# Mutating a minibinder against a thioesterase superfamily protein

The target is a thioesterase superfamily protein from Pseudomonadota.

Target sequence: MHSTTLRFLASQTTLPQAGRIPGGTVLRWVDETGFACASAWAKGACITEFVGGAHFVRAIRPGDLVEVHARLAYTTDTSMCLAVEVRSGAVHGAPLEDVVHCVAVYTAVDASDQPRTVDKWSPETPGDIALAQRVKAHIDAARAAQ

Starting binder sequence: SSEELEREVDSTLEELLRLQREEPSVPVQFYEDDGPLPAGSDNEDGSLVQIDASDPDARERARRFIRRVLEAR

Here is the predicted structure of the unmutated complex.
Amino acid sequence: MHSTTLRFLASQTTLPQAGRIPGGTVLRWVDETGFACASAWAKGACITEFVGGAHFVRAIRPGDLVEVHARLAYTTDTSMCLAVEVRSGAVHGAPLEDVVHCVAVYTAVDASDQPRTVDKWSPETPGDIALAQRVKAHIDAARAAQ
Amino acid sequence: SSEELEREVDSTLEELLRLQREEPSVPVQFYEDDGPLPAGSDNEDGSLVQIDASDPDARERARRFIRRVLEAR
């Protein structure tokens, strides 16, 4: 149970797309939240290795309440592999709704930017085990396709 | 109108403060013209508007941010 959540109002200053937050901005939020989560686990610097699986099912508009939730799913010797979920909705509305589910990989590095070992995350609950299996399958498939 | 906007700003602020009270481990964060706090930082390198219900200056900063966001819709 290692996770990070960011909560904020969606803001966009200039775009012609009818007040929709661009997908690239949402992916920045995903990376920032995942990076914070991974860096906390690693207790040090990390680099972004991979962010993938972004299938946007809902637009986010300026003024929406956004929550980005990053969960550590499993570790390798040097990396943290995460699930990152984005939800949004009206500030005064019903529960927030799903926008996108991503996976992300961050590698811990030392002062010379070389990979270093991290503490192992061991899933304990059935939910944590299922998350680890799903995220690992996704990342393994993405790496095989490269 | 200006009055409608200010009512919406007030209503939005009240809801955000309610969310902070209900889930203190997930504070609401604001950035000037940007998204959430950069990864790995805590407030050290930039201005972050955090909502402290007891601090009039923090409340006014939050109101300004909310107004800007609502005006941009």
């Amino acid at each position: 149970m290692h996770s990070t959540t960011l909560r904020f109002l969606a803001s966009q200053t200039t775009l012609p797309q009818a007040g929709r937050i661009p997908g690239g901005t949402v992916l920045r939020w995903v990376d920032e939240t995942g990076f914070a989560c991974a860096s906390a686990w690693a207790k040090g610097a990390c680099i972004t290795e991979f962010v993938g699986g972004a299938h946007f099912v809902r637009a986010i508009r300026p003024g929406d309440l956004v929550e980005v939730h990053a969960r550590l799913a499993y570790t390798t010797d040097t990396s943290m592999c995460l699930a990152v979920e984005v939800r949004s909705g009206a500030v005064h509305g019903a529960p927030l709704e799903d926008v996108v589910h991503c996976v992300a990989v961050y590698t811990a590095v030392d002062a010379s930017d070389q990979p270093r070992t991290v503490d192992k995350w061991s899933p304990e609950t059935p939910g944590d085990i299922a998350l680890a299996q799903r995220v690992k399958a996704h990342i393994d498939a993405a790496r095989a396709a490269q | 109108s200006s009055e409608e906007l200010e009512r919406e700003v007030d209503s939005t602020l009240e809801e955000l403060l309610r969310l902070q009270r209900e889930e203190p481990s997930v504070p609401v964060q604001f950035y000037e013209d940007d998204g959430p706090l950069p990864a790995g930082s805590d407030n050290e390198d930039g201005s972050l508007v955090q909502i402290d219900a007891s601090d009039p200056d923090a409340r006014e900063r939050a109101r300004r941010f909310i107004r800007r966001v609502l005006e941009a819709r």

All structures and binding outcomes here are computed, and none has been measured.

## Trial 1

With L16→E, Q29→R and V69→P, the binder's predicted hold on the target loosens sharply. The variant cannot be placed reliably, so only the parent's contacts offer clues. Binder L16 rests against target L9, where glutamate would put a charge beside a hydrocarbon. Q29 makes a backbone hydrogen bond with target R7, which arginine might repel, and proline at 69 could disrupt the binder's second helix. The starting design remains the parent.

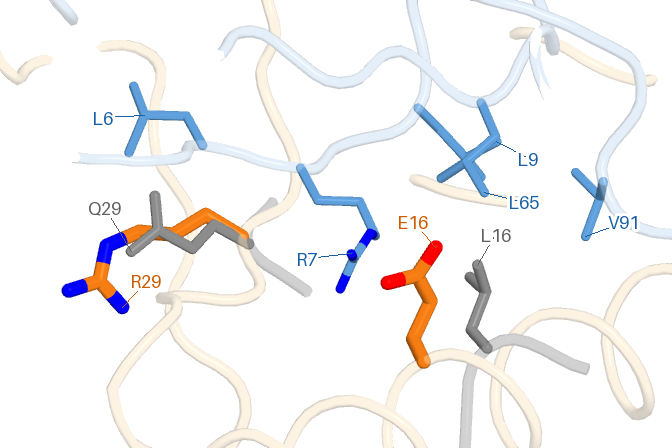
Q29→R and L16→E near target R7 and L9, with old side chains gray, new ones orange and target residues blue. These views use one predicted model apiece and draw its polar contacts as dashes; the discussion ignores those that don't recur across predictions.

## Trial 2

If we introduce E15→Q, V28→I, A39→R and R73→W, we see much looser predicted binding. Binder Q15 keeps the contact with target V91 and H92 and adds a hydrogen bond to the V91 backbone. I28 still meets target R7, W73 still meets target P62, and R39 grazes target E32. These contacts do not explain the drop, and the parent stays.

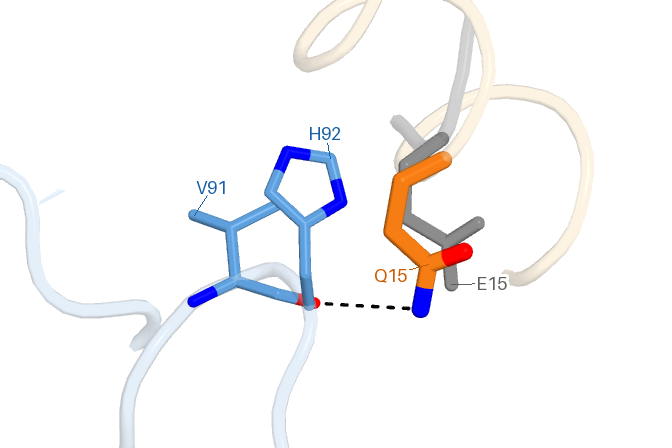
E15→Q beside target V91 and H92.

## Trial 3

The binder bearing E15→T, F30→G and P36→V is predicted to stick far worse than the parent. No dependable binding arrangement emerges. In the parent, E15 lies against target V91 and H92, F30 against target L9, and P36 against target L6, F8 and W29. Threonine has less reach, glycine removes an aromatic ring and tends to weaken a strand, and valine lacks proline's rigidity. Any of these could contribute, and none is kept.

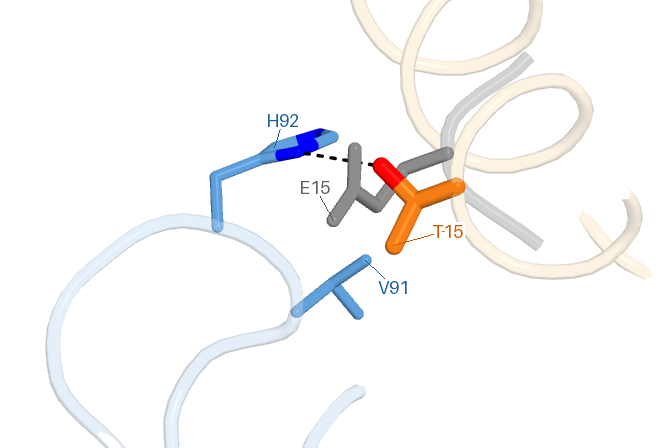
E15→T with target V91 and H92.

## Trial 4

The takeaway for Q29→V, Y31→K, D33→S and L37→Q is that predicted binding improves. Binder V29 preserves the backbone hydrogen bond with target R7 and adds contact with target F8. Valine favors strands and offers a nonpolar surface to that ring. K31, replacing a tyrosine with no steady contact, forms a salt bridge with target E32, though it also approaches the positive target R28. Neither S33 nor Q37 touches the target steadily.

The binder also shifts: its T12 reaches target L9, its L19 meets target R7, and its P27 makes a backbone hydrogen bond with R7. No single mutation can claim the gain, and all four pass into the new parent.

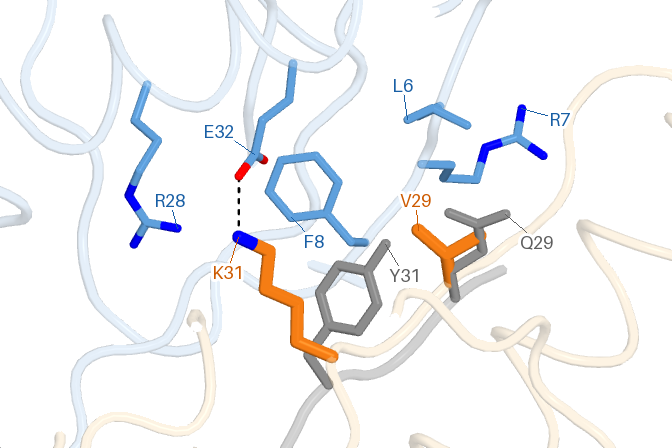
Q29→V and Y31→K with target R7, F8, R28 and E32.

## Trial 5

With P27→F, N43→Y and R73→Q, the modelled grip on the target weakens greatly. Where this variant sits is uncertain. The parent's P27 bonds to target R7 through its backbone, and proline may hold that loop in a suitable shape. Binder N43 had touched target T13, and R73 had touched target P62 and G63, so those contacts are also at risk. The parent is retained.

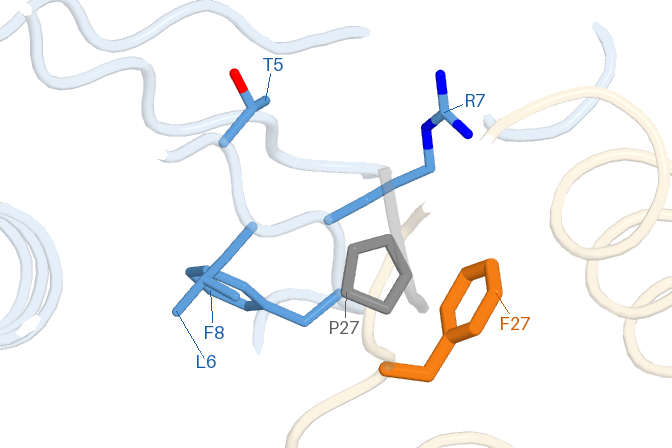
P27→F near target T5 to F8, with the variant laid onto the parent's pose.

## Trial 6

Introducing E15→D, V26→I, G40→L and D42→Q gives much looser predicted binding. Binder D15 still touches target V91 and H92, and I26 still touches target T5 and R7. L40 brushes target L6, while Q42 gives up a faint contact with target T13. The binder moves, bringing its K31 against target F8 and its D34 into a hydrogen bond with T13, while its E44 loses a salt bridge with target R28. This exchange offers no clear cause, and the set is dropped.

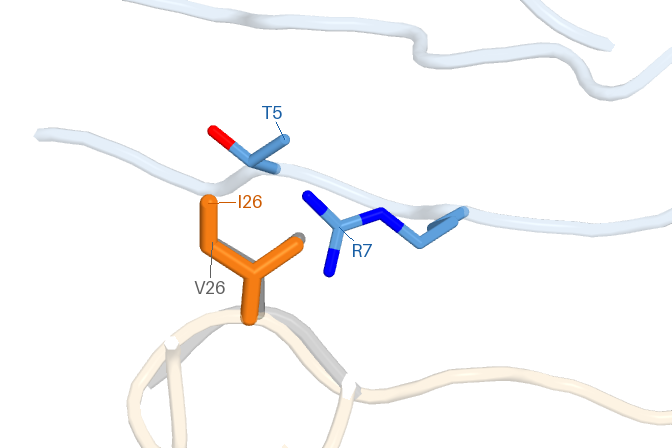
V26→I beside target T5 and R7.

## Trial 7

The binder bearing V26→I, E32→D and I51→L is predicted to stick better than the parent. Binder I26 touches target T5 and R7 as valine did, and its extra carbon may fit their nonpolar portions more snugly. Binder D32 and L51 have no steady target contact, so the source of the gain is unsettled.

The salt bridge from binder E44 to target R28 disappears here too. Neither that loss nor V26→I therefore seems enough to explain trial 6. This variant becomes the parent.

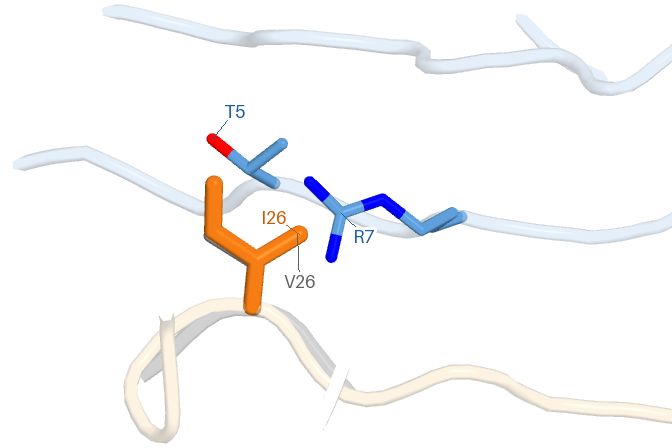
V26→I with target T5 and R7.

## Trial 8

For E15→V, L16→N, L19→F and A72→V, the takeaway is that predicted binding deteriorates severely. The complex is too uncertain to read. Three mutations alter the face of the binder's first helix that meets target V91, H92, L9 and R7. Valine shortens position 15, asparagine makes 16 polar, and phenylalanine may crowd 19. A72 had no steady contact. The parent stands.

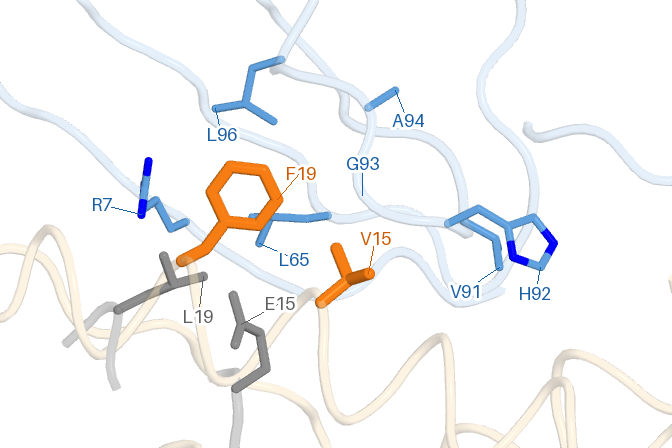
L19→F and E15→V near target R7, L65, V91 and H92.

## Trial 9

With L19→Q, E23→L and V29→A, the predicted hold loosens markedly. Binder Q19 hydrogen bonds to target R7 and the backbone of target V91, but L23 only skims R7, where glutamate formed a salt bridge. A29 makes backbone bonds with target R7 and L9 yet loses valine's contact with target L6 and F8.

As the binder shifts, its K31 reaches target F8 and E32, but its T12 and I66 leave L9 and its P27 loses the bond to R7. The new contacts apparently cannot make up for the lost ones. The parent is kept.

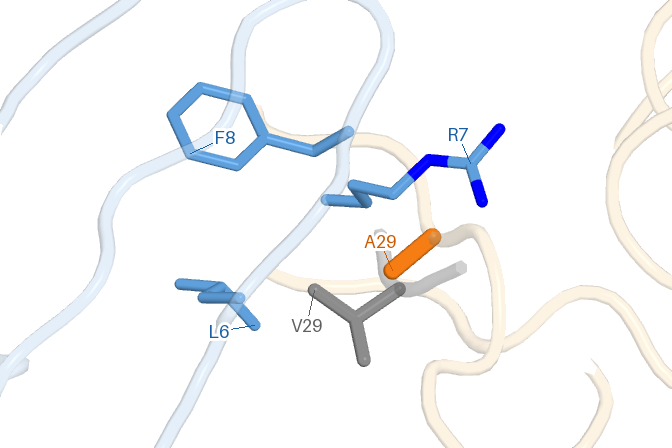
V29→A beside target L6, R7 and F8.

## Trial 10

If we introduce S11→K, I26→V and L70→T, we see looser predicted binding. Binder K11 leans against target H92 without serine's hydrogen bond. V26 keeps the contact with target T5 and R7 and adds a backbone bond to R7, while T70 stays clear of the target. Binder F65 and V69 gain contacts with target S11 and G63 respectively, but binder T12 leaves target L9. The result fits a preference for isoleucine at 26, though losing the H92 bond could equally explain it. The parent continues.

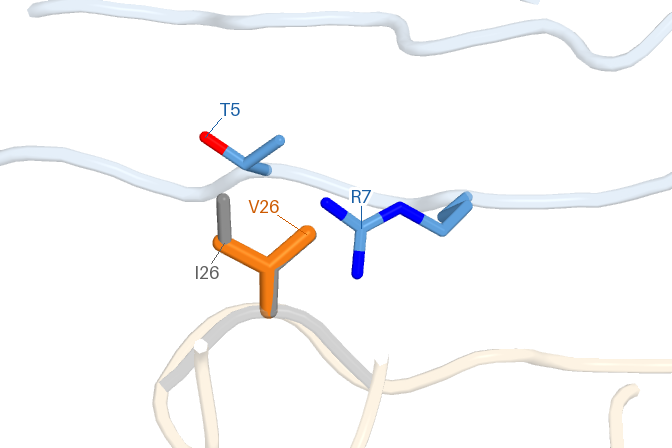
I26→V next to target T5 and R7.

## Trial 11

The binder bearing E15→W, I26→E and P27→M is expected to stick far worse than the parent. It finds no trustworthy placement. Tryptophan may be too bulky beside target V91 and H92. Glutamate could in principle pair with target R7, but it removes the branched hydrocarbon that lay against R7 and T5, and methionine frees the loop backbone that proline restrained. None is carried forward.

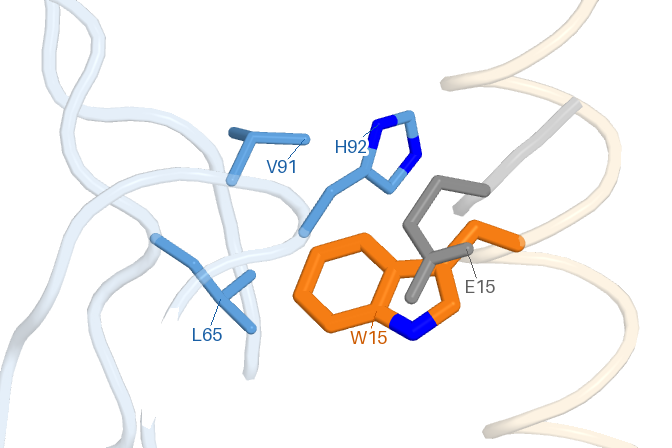
E15→W near target L65, V91 and H92.

## Trial 12

The takeaway for E15→R, P27→Y, L48→E and A72→G is a steep fall in predicted binding. The modelled position is again unreliable. Arginine reverses the charge beside target H92, and tyrosine removes the proline whose backbone bonds to target R7. Binder L48 hardly reaches target L6 and A72 has no steady contact, so their replacements might act through the binder's own fold. The parent is unchanged.

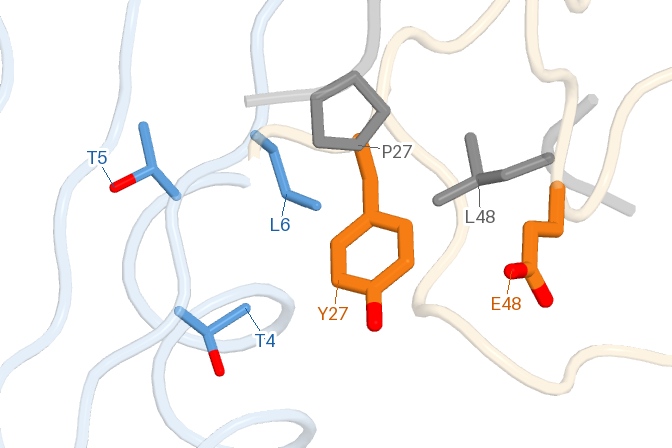
P27→Y and L48→E with target T4, T5 and L6.

## Trial 13

With E15→W, E23→P, V69→A and L70→E, the computed hold becomes far looser. No clear docking position results. Besides placing a large ring near target V91 and H92, the set removes the charge that binder E23 offers target R7 and shrinks V69, which touched target S11. L70 had no steady contact. The causes cannot be separated, and the parent stays.

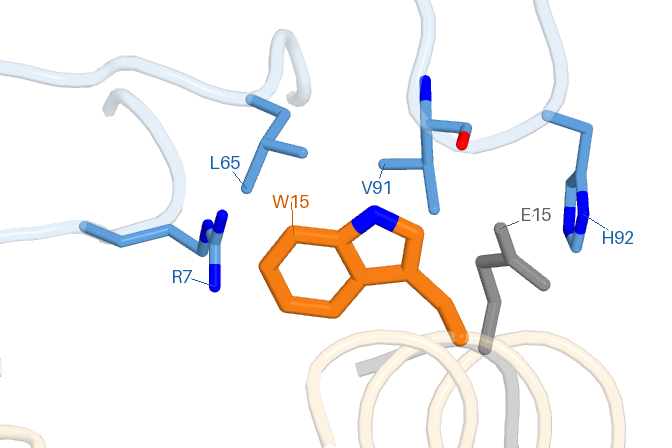
E15→W near target R7, V91 and H92, with the variant laid onto the parent's pose.

## Trial 14

Introducing T12→H, L16→M, V29→R and V69→T gives far looser predicted binding. Binder H12 keeps target V91 but loses target L9, which M16 still touches. R29 retains target L6 and makes backbone bonds with R7 and L9, but loses F8. T69 gains a hydrogen bond to target S11 and contact with target P62.

In the shifted complex, binder F30 and K31 reach target L9 and F8 respectively, while binder L19 and P27 lose their contacts with R7. As in trial 9, replacing V29 accompanies a poorer grip on R7, suggesting that valine helps seat the strand. The set is discarded.

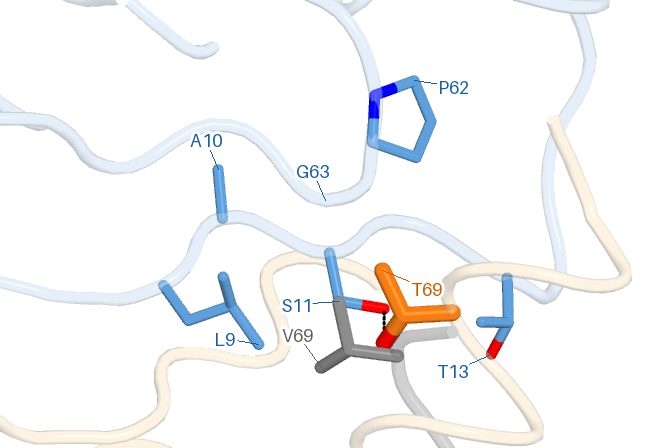
V69→T among target A10, S11, P62 and G63.

## Trial 15

The binder bearing L19→W, I26→Q, A72→Y and R73→Y is predicted to stick much worse than the parent. Its placement is unresolved. Binder L19 and I26 both lay against target R7, so a bulky ring and a polar amide may spoil that fit. The tyrosines add bulk at the binder's end, where R73 met target P62. The parent is retained.

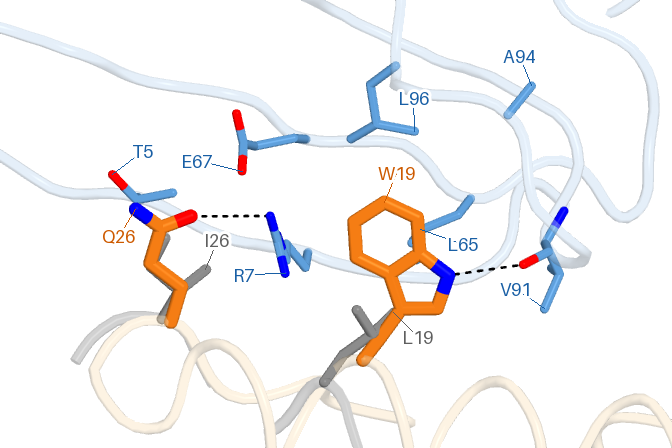
L19→W and I26→Q around target T5, R7 and V91.

## Trial 16

For L16→M, E23→I, I26→Q and K31→R, the takeaway is that predicted binding deteriorates. Binder M16 keeps target L9, and R31 forms a salt bridge with target E32 while remaining near target R28. I23 escapes the like charge of target E67 but gives up the salt bridge with target R7. Q26 keeps target T5 but no longer rests against R7, and neither does L19, which now touches target L65. Positions 19, 23 and 26 all bond to R7 through backbone atoms instead, which seems a poor substitute for their side-chain contacts. The parent stays.

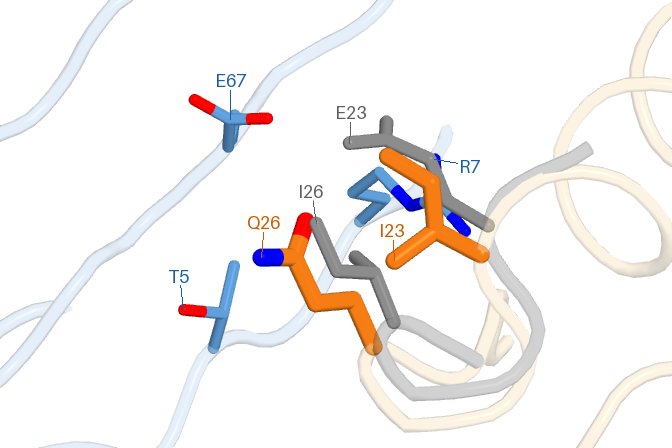
I26→Q and E23→I with target T5, R7 and E67.

## What the predictions favor

The best design comes from trial 7 and carries V26→I, Q29→V, Y31→K, E32→D, D33→S, L37→Q and I51→L. It is predicted to bind far better than the starting design, with a confidently modelled interface.

Final binder sequence: SSEELEREVDSTLEELLRLQREEPSIPVVFKDSDGPQPAGSDNEDGSLVQLDASDPDARERARRFIRRVLEAR

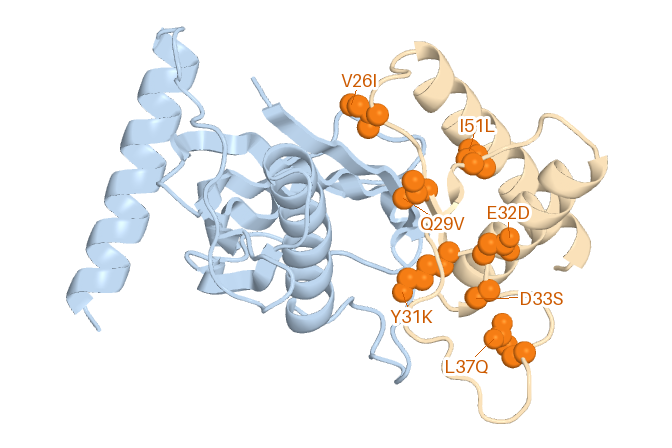
The final complex, with the target pale blue, the binder pale orange and side chains that differ from the start as orange spheres.

Because mutations always came in groups, each preference is an inference. The predictions center on the target strand from T5 to L9, especially R7. They favor surrounding that arginine with aliphatic side chains at binder 19, 26 and 28, a glutamate at 23, and backbone hydrogen bonds from P27 and V29. Valine at 29 also covers target L6 and F8, while binder T12, L16 and I66 cover target L9.

At target V91 and H92, the predictions favor keeping binder T12, E15 and a hydrogen-bonding serine at 11. Every variant that replaces E15 fares far worse, even when its contacts survive. Binder V69 and R73 complete the interface at target S11 and P62.

The predictions disfavor replacing P27, putting bulky aromatics at 15 or 19, removing the charge at 23, and trading fitted nonpolar side chains around target R7, F8 and L9 for polar ones, even when new hydrogen bonds appear.